Biochemist: How does a binder grip a surface crowded with carboxylates, where water competes for every polar contact? Our site is on a phosphotyrosine protein phosphatase from Microbacterium, and the binder is a 75-residue miniprotein.

The target sequence is MPPLHVLFVCSRNRLRSPTAEAVFRDWPGIEVASVGLKPDAEEVATPEDIAWADLILVMEPTHKRELSRRFVPQLRDTRVVVLGIPNDYGFMDADLVERLRRVVPRHLP

The starting binder is GESPEERRYREKRAFYVRKQARRAARRQLGGLLSPDQLEQVMAGVLAELEQIPPLEQLARLDEIVARHIAAVLAQ

Predicted complex (target, then binder):
Amino acid sequence: MPPLHVLFVCSRNRLRSPTAEAVFRDWPGIEVASVGLKPDAEEVATPEDIAWADLILVMEPTHKRELSRRFVPQLRDTRVVVLGIPNDYGFMDADLVERLRRVVPRHLP
Amino acid sequence: GESPEERRYREKRAFYVRKQARRAARRQLGGLLSPDQLEQVMAGVLAELEQIPPLEQLARLDEIVARHIAAVLAQ
């Protein structure tokens, strides 16, 4: 059975979304990636990234609005969930990891 | 033969493996690769991955990336 493709999204792909990718890399039944929406992101979101995803988990409501504005054709039936994780954390911050482990699994198979 | 659905998932997996190889290369050098060096590493990595059974590609990715980085830096 093919894995579910999960894409984590924040603004710059340096702190929150790479942490989420690292935390859930080995979750059974999924494959994970992460991108950022700003032009200076480590990995900048492309239409191919959005088309690849079966489930998109964004950190803040503004990320969902920007995805919806920019990637209309690619987002047809793709589920987009706002995790509600503010930009208050460093990469692999223990409090961020704990929060991700609390809020992400309910959206995974 | 391969169904259209199976082809779509295989192509998505190839995209994903290429993306993970690029992230692994950036992670291992901490951003010290020039753009030309990164593309040279990626060309070697992707060529080697083509010779590897699909089920093994992700499991061996970090080791393959590390070897190609070392080869490019030795030039």
């Amino acid at each position: 059975m093919p894995p579910l493709h999960v894409l984590f999204v924040c603004s710059r792909n340096r702190l929150r979304s790479p942490t989420a990718e690292a935390v859930f890399r080995d979750w059974p039944g999924i494959e994970v990636a992460s991108v950022g929406l700003k032009p200076d992101a480590e990995e900048v979101a492309t239409p191919e990234d959005i088309a690849w995803a079966d489930l998109i988990l964004v950190m803040e409501p503004t990320h969902k609005r920007e995805l919806s504005r920019r990637f209309v054709p690619q987002l047809r039936d793709t589920r987009v969930v706002v995790l509600g994780i503010p930009n208050d954390y460093g990469f692999m911050d223990a409090d961020l990891v704990e929060r991700l482990r609390r809020v992400v699994p309910r959206h995974l198979p | 033969g391969e169904s259209p659905e199976e082809r779509r998932y295989r192509e998505k997996r190839a995209f994903y493996v290429r993306k993970q190889a690029r992230r692994a290369a950036r992670r291992q050098l901490g951003g010290l690769l020039s753009p030309d060096q990164l593309e040279q590493v990626m060309a070697g990595v992707l060529a080697e991955l083509e010779q590897i059974p699909p089920l093994e590609q992700l499991a061996r990715l970090d080791e393959i990336v590390a070897r190609h980085i070392a080869a490019v830096l030795a030039q």

Structural biologist: The binder lays its first helix across the target's acidic residues, a stretch of strand and Trp52. All structures and effects on binding here are computed, not measured. Each mutant is made from, and compared with, the best design so far, our working design.

Biochemist: What do Y16D and G31P in the binder do?

Structural biologist: The modelled interface deteriorates sharply. Binder Tyr16 rests against target Glu31, Val32 and Trp52 and hydrogen-bonds to the Val32 backbone. Aspartate removes the ring and would bring negative charge near Glu31, a likely cost, though the mutant cannot be placed reliably and also alters a loop.

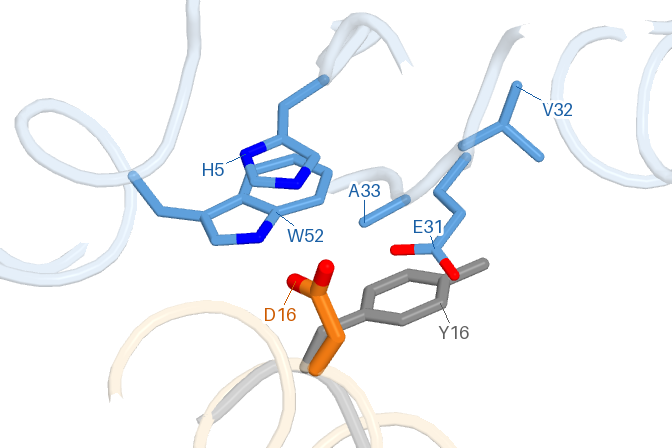
Y16D on the earlier pose, with the old side chain gray, the new one orange and target residues, including Glu31, Val32 and Trp52, blue. The close-ups each come from a single predicted structure, whose polar contacts are dashed; some don't hold up in repeat predictions, and the text doesn't count them.

Biochemist: And Y16W with R26E?

Structural biologist: Again the modelled interface deteriorates greatly, leaving no dependable pose. Tryptophan lacks tyrosine's hydroxyl. Binder Arg26 forms a salt bridge with target Glu43 and bonds to the Glu42 backbone, so glutamate there may be repelled.

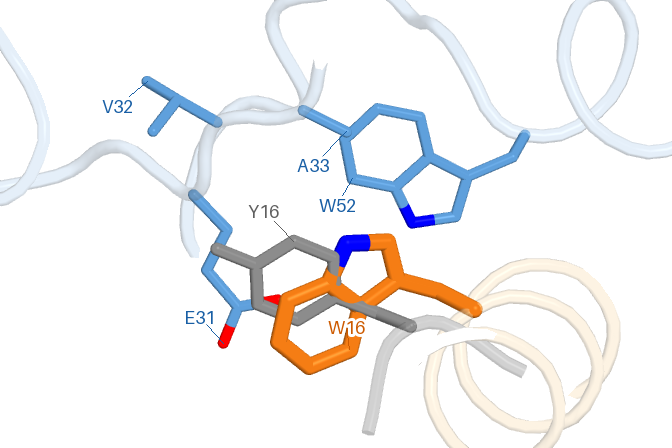
Y16W beside target Glu31, Val32, Ala33 and Trp52.

Biochemist: What about Y16R, K19F and Q57R?

Structural biologist: They bring a large deterioration in the modelled interface. Besides the Tyr16 ring, the binder gives up Lys19, which pairs with target Glu43 and Asp49. Binder Gln57, in the third helix, has no steady contact to lose. Where the new side chains settle is uncertain.

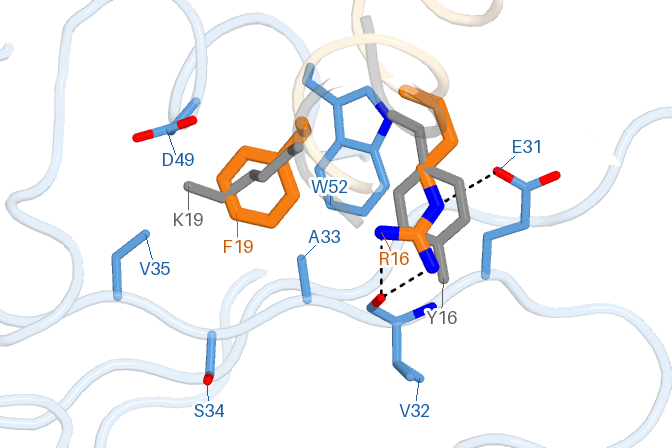
Y16R and K19F near target Glu31, Ala33, Asp49 and Trp52.

Biochemist: How do Y9A and F15T fare?

Structural biologist: The modelled interface deteriorates. Binder Tyr9 touches target Pro2, while Phe15 lies against the target's Glu48, Asp49 and Trp52. Smaller side chains presumably cover less surface, but no trustworthy pose confirms it.

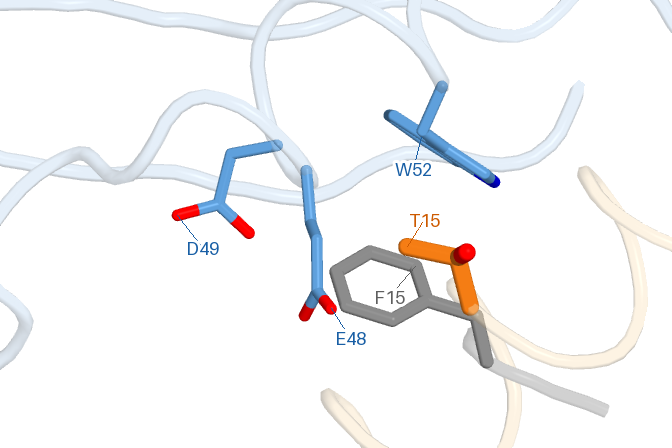
F15T opposite target Glu48, Asp49 and Trp52.

Biochemist: Suppose K12Y, Y16L, K19R and Q20L come together.

Structural biologist: The modelled interface deteriorates here too, and the docking is unclear. Binder Lys12 lies along target His5 and Trp52 and bonds to the Ala51 backbone; binder Gln20 bonds to target Glu21 and the Val32 backbone. Leucine side chains cannot hydrogen-bond, but any of the four replacements could be responsible.

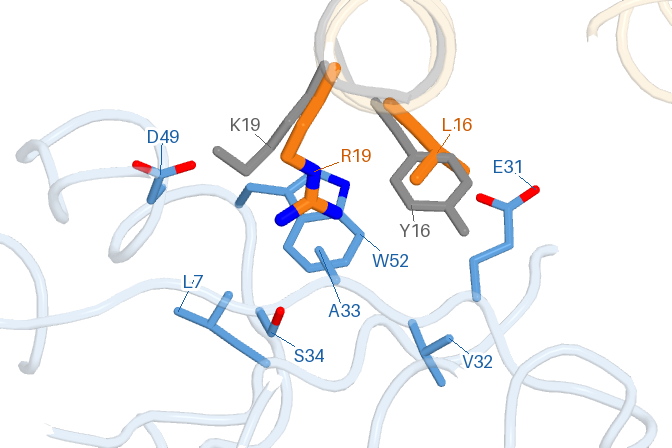
K19R and Y16L on the earlier pose, near target Val32, Asp49 and Trp52.

Biochemist: What follows from R26E and R27H?

Structural biologist: A steep deterioration of the modelled interface, with no settled placement. Replacing binder Arg27 might ease repulsion from target Arg25, but reversing the charge that faces target Glu43 plausibly costs more.

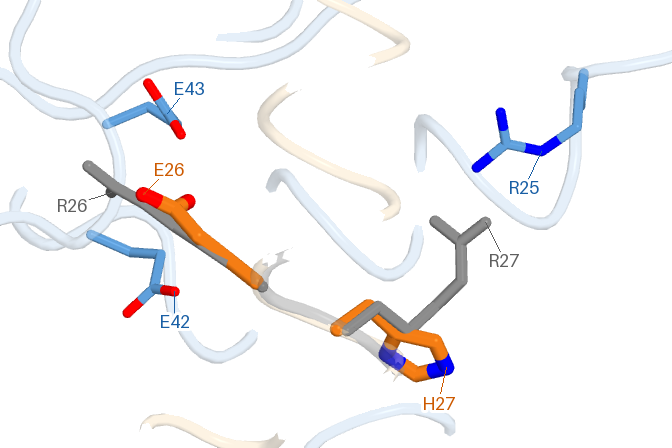
R26E and R27H on the earlier pose, with target Arg25, Glu42 and Glu43.

Biochemist: And K19Y, Q20Y and R23K?

Structural biologist: The modelled interface deteriorates badly. Binder Arg23 pairs with target Glu21 and hydrogen-bonds to Asn13 and Ser34. Changing it along with Lys19 and Gln20 may dismantle a whole polar network, although the new contacts cannot be read with confidence.

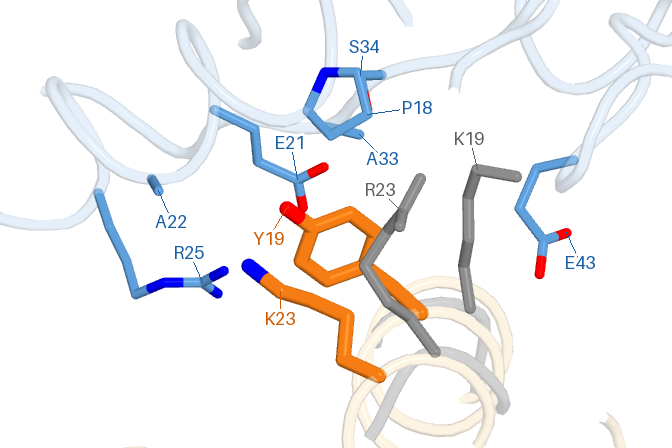
K19Y and R23K on the earlier pose, near target Glu21, Ser34 and Glu43.

Biochemist: What happens with F15Q and R18N?

Structural biologist: This mutant's modelled interface deteriorates markedly, and its position is uncertain. Binder Arg18 only grazes target Glu48, so I suspect the loss of the Phe15 ring beside target Trp52.

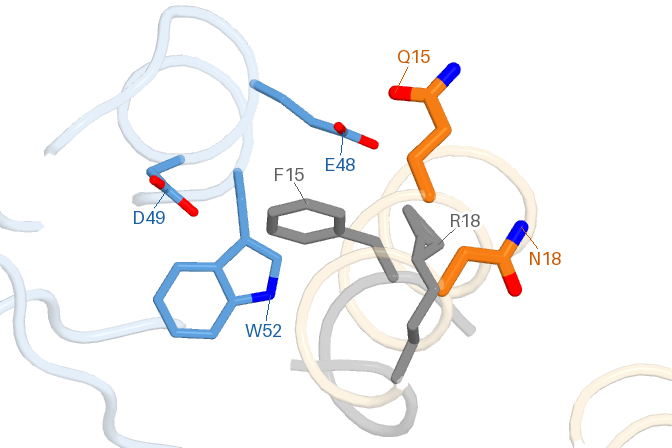
F15Q and R18N beside target Glu48, Asp49 and Trp52.

Biochemist: How about Y9E, Y16P and R23Y?

Structural biologist: The modelled interface deteriorates, without a reliable pose. Proline tends to disrupt a helix, and tyrosine cannot reproduce binder Arg23's salt bridge to target Glu21. The starting sequence remains the working design.

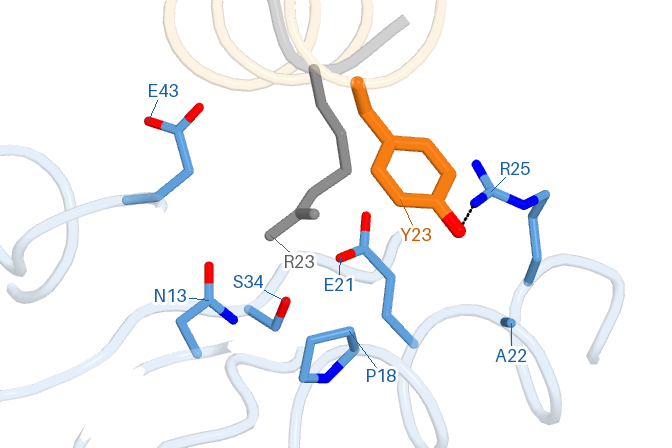
R23Y among target Asn13, Glu21, Ser34 and Glu43.

Biochemist: What do Y9L and R13D do?

Structural biologist: The modelled interface improves, and both enter the working design. The contacts do not explain it. Binder Leu9 has no steady hold on target Pro2, and binder Tyr16 loses its packing against target Val32. Where Arg13 merely brushed target Glu31, Asp13 now presents a like charge.

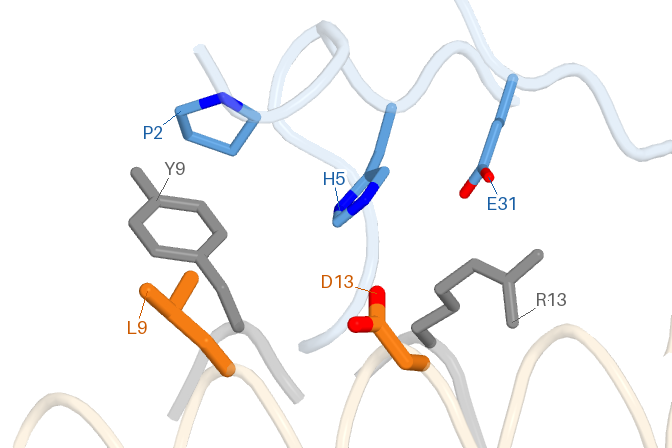
Y9L and R13D with target Pro2, His5 and Glu31.

Biochemist: And F15H, K19Y and Q57R?

Structural biologist: With these the modelled interface improves, so all three are kept. Binder His15 retains the ring contacts with target Glu48, Asp49 and Trp52 and adds a hydrogen bond to Asp49. Binder Tyr19 gives up lysine's salt bridge to Asp49, but still meets target Ala33, leans on Glu43, and bonds to Glu21 and the Ser34 backbone. Binder Arg23 also gains packing against Glu43, while Arg57 has no steady partner.

Polar rings seem to suit this patch, covering surface while satisfying its oxygens. K19Y appeared earlier with Q20Y and R23K, so the accompanying replacements evidently matter.

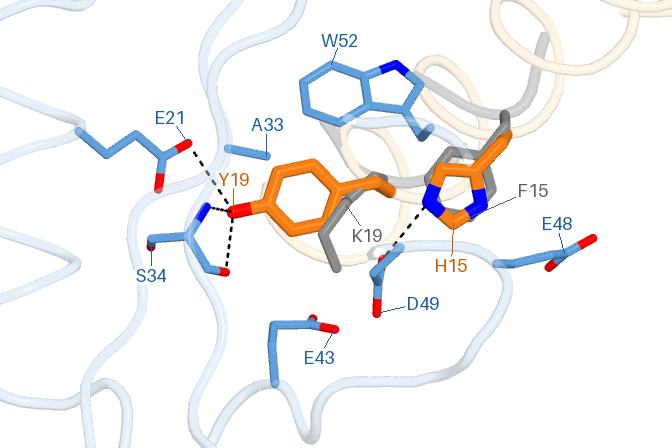
K19Y and F15H with target Glu21, Ser34, Asp49 and Trp52.

Biochemist: What about E39Q and I69V?

Structural biologist: The modelled interface improves, and the working design takes both. They sit in the binder's second and third helices, with no steady target contact before or after, so the contacts offer no reason.

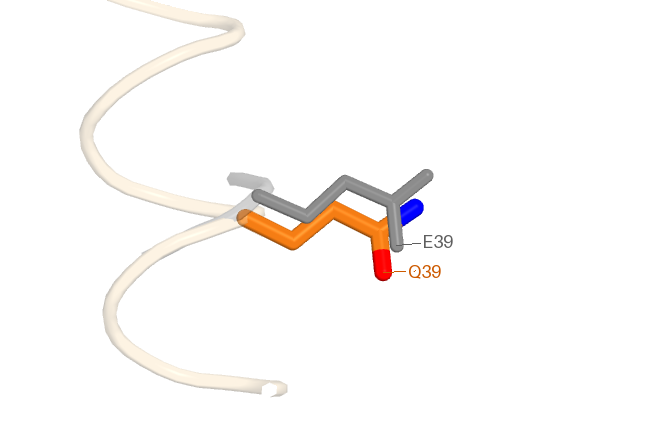
E39Q, with no target residue near enough to draw.

Biochemist: And G1S with L46K?

Structural biologist: That pair makes the modelled interface deteriorate. Neither binder position engages the target consistently in either version. Losing a leucine might disturb the second helix's packing, but that is conjecture.

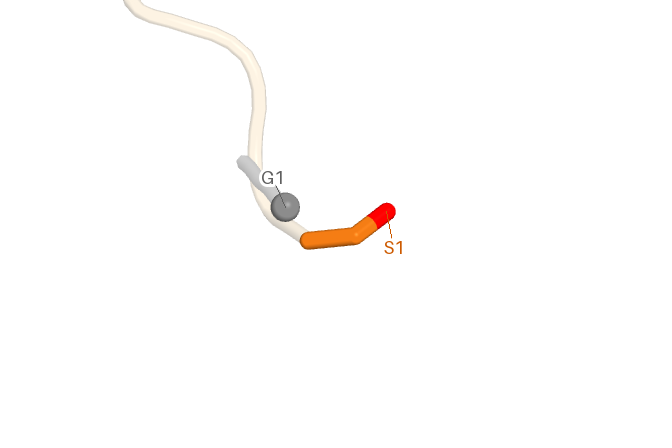
G1S, with no target residue within drawing range.

Biochemist: How do Y19H and R23Y turn out?

Structural biologist: The modelled interface deteriorates severely, with no credible docking. Histidine is probably too short to reproduce binder Tyr19's bonds to target Glu21 and Ser34, and binder Arg23's links to those same residues are removed as well.

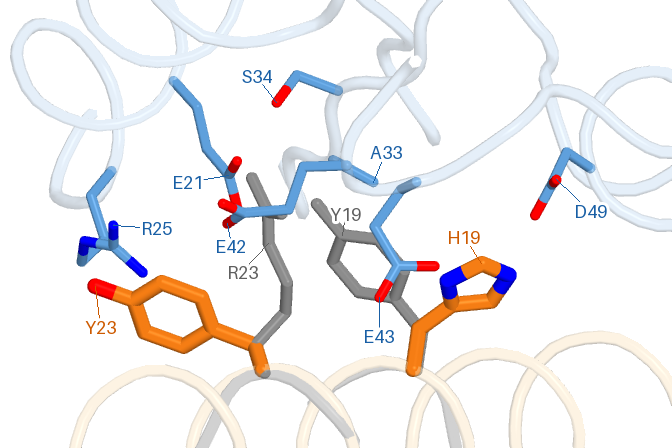
R23Y and Y19H on the earlier pose, near target Glu21, Ser34 and Glu43.

Biochemist: What comes of K12L, Y16F and R23H?

Structural biologist: A large deterioration in the modelled interface, and an uncertain pose. Binder Lys12 now pairs with target Asp54, which leucine cannot do. Phenylalanine keeps Tyr16's ring but lacks the hydroxyl for bonding to target Val32, and histidine lacks arginine's reach. These effects cannot be separated.

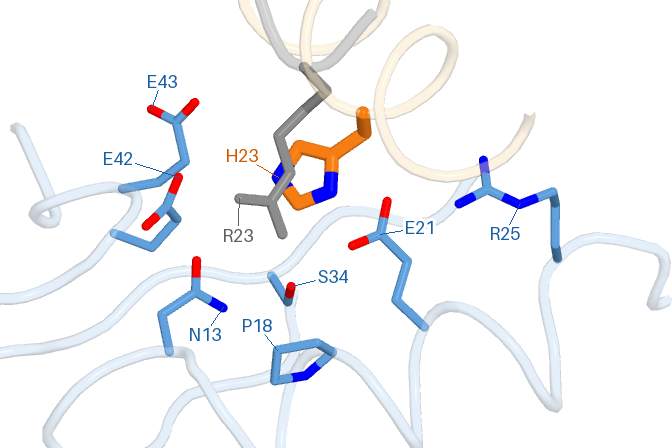
R23H near target Asn13, Glu21, Ser34 and Glu43.

Biochemist: And L9D, R23Q, G31P and A43Q?

Structural biologist: The modelled interface improves, and all four carry forward. Binder Gln23 drops arginine's links to target Asn13, Glu21 and Ser34, but stays against Glu43 and now hydrogen-bonds to it. Binder Asp9 loses the contact with target Pro2 that Leu9 has by now acquired; Pro31 and Gln43, like their predecessors, make no steady contact.

Elsewhere, binder Asp13 no longer sits close to target Glu31, and binder Lys12 loses a bond to the target's Trp52 backbone. Reduced repulsion may help, but this mixed exchange credits no single replacement.

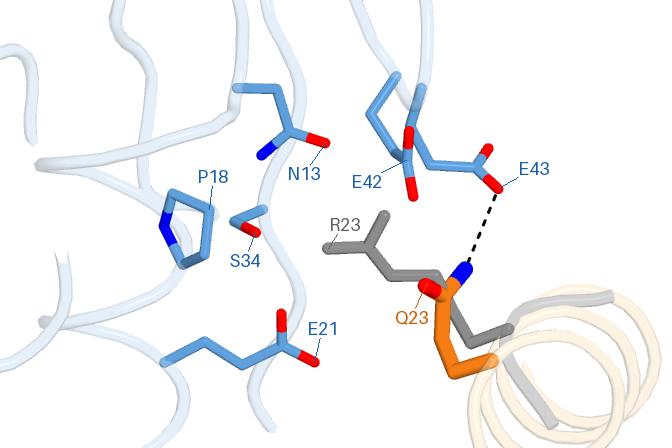
R23Q with target Asn13, Glu21, Ser34 and Glu43.

Biochemist: What about L49G and E50Q?

Structural biologist: The modelled interface deteriorates sharply, and the binder has no clear placement. Neither original residue holds the target. Glycine may loosen the second helix, since it favors flexibility and offers no side chain for packing.

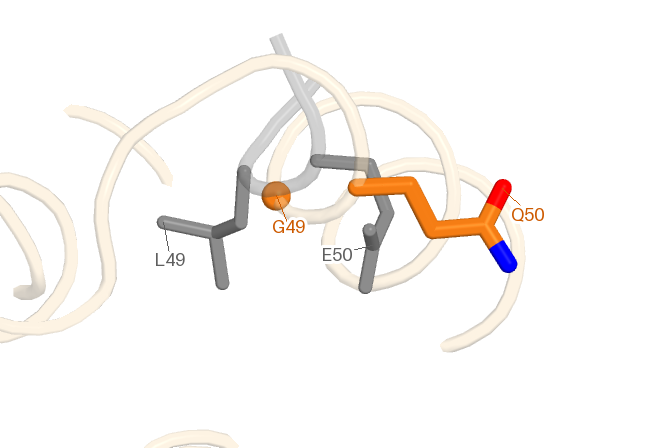
E50Q and L49G on the earlier pose, with no target residue close enough to show.

Biochemist: How does Q20N with Q23M fare?

Structural biologist: Its modelled interface deteriorates greatly. Binder Gln20 by now only skims target Glu21 and Val32, whereas Gln23 donates a hydrogen bond to target Glu43 that methionine cannot supply. That loss is a plausible cause, though there is no firm pose and the shorter Asn20 may contribute.

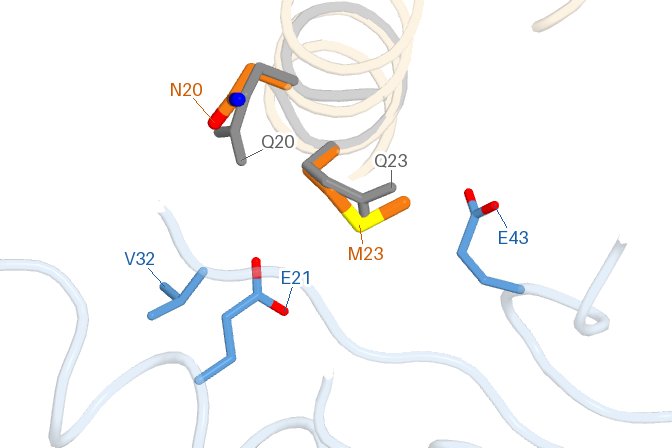
Q23M and Q20N on the earlier pose, beside target Glu21, Val32 and Glu43.

Biochemist: And L46K combined with L49G?

Structural biologist: The modelled interface deteriorates. The binder shifts, and Lys46, unlike the leucine, forms salt bridges with target Glu43 and Asp49 and bonds to the Val44 backbone. Binder Glu50 gains a bond to target Thr46, and Tyr16 regains packing on target Val32; Gly49 has no steady partner.

However, binder Arg22 loses its packing on target Glu43, Arg26 loses a salt bridge to target Glu42, and Asp13 again approaches target Glu31. Those costs, or the missing leucines, may outweigh the gains.

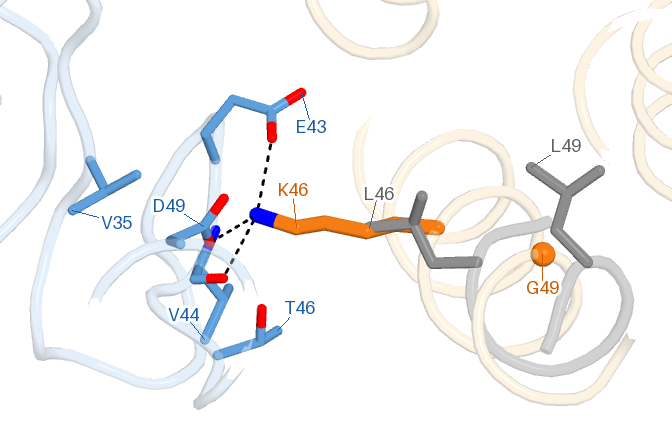
L46K and L49G, with the old binder laid onto the new pose, near target Glu43, Val44, Thr46 and Asp49.

Biochemist: Which design is best overall?

Structural biologist: The one carrying Y9D, R13D, F15H, K19Y, R23Q, G31P, E39Q, A43Q, Q57R and I69V. Its modelled interface improves greatly on the start and is predicted with confidence.

Its sequence is GESPEERRDREKDAHYVRYQARQAARRQLGPLLSPDQLQQVMQGVLAELEQIPPLERLARLDEIVARHVAAVLAQ

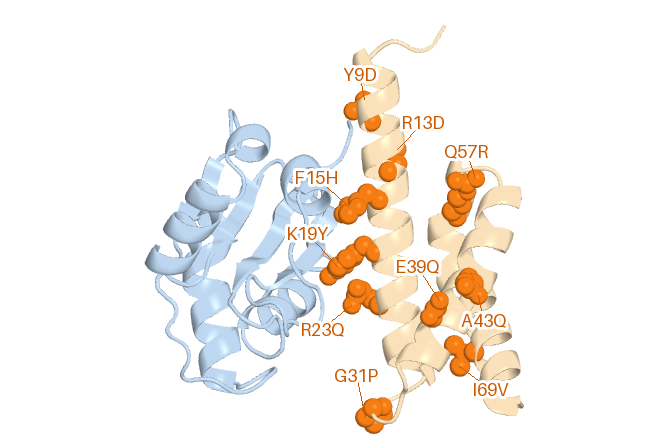
The whole final complex, with the target pale blue, the binder pale orange and side chains that differ from the start as orange spheres.

Biochemist: So what does this target want from a binder?

Structural biologist: The predictions favor a helix bearing polar rings flanked by basic side chains. Binder His15 covers target Trp52 and bonds to Asp49, Tyr16 bonds to the target's Val32 backbone, and Tyr19 reaches target Glu21 and Ser34. At one end, binder Lys12 lays its long chain against target His5 and Trp52. At the other, binder Arg22, Gln23 and Arg26 offer positive charge or hydrogen bonds to the target's Glu42 and Glu43 loop.

They disfavor mutants that replace binder Tyr16, remove the ring at 15, put an acid at 26, or sacrifice Leu46 or Leu49, although each of those replacements comes with others. Nor does every target carboxylate need an opposite charge: at binder positions 19 and 23, the favored design uses neutral side chains that both pack and hydrogen-bond.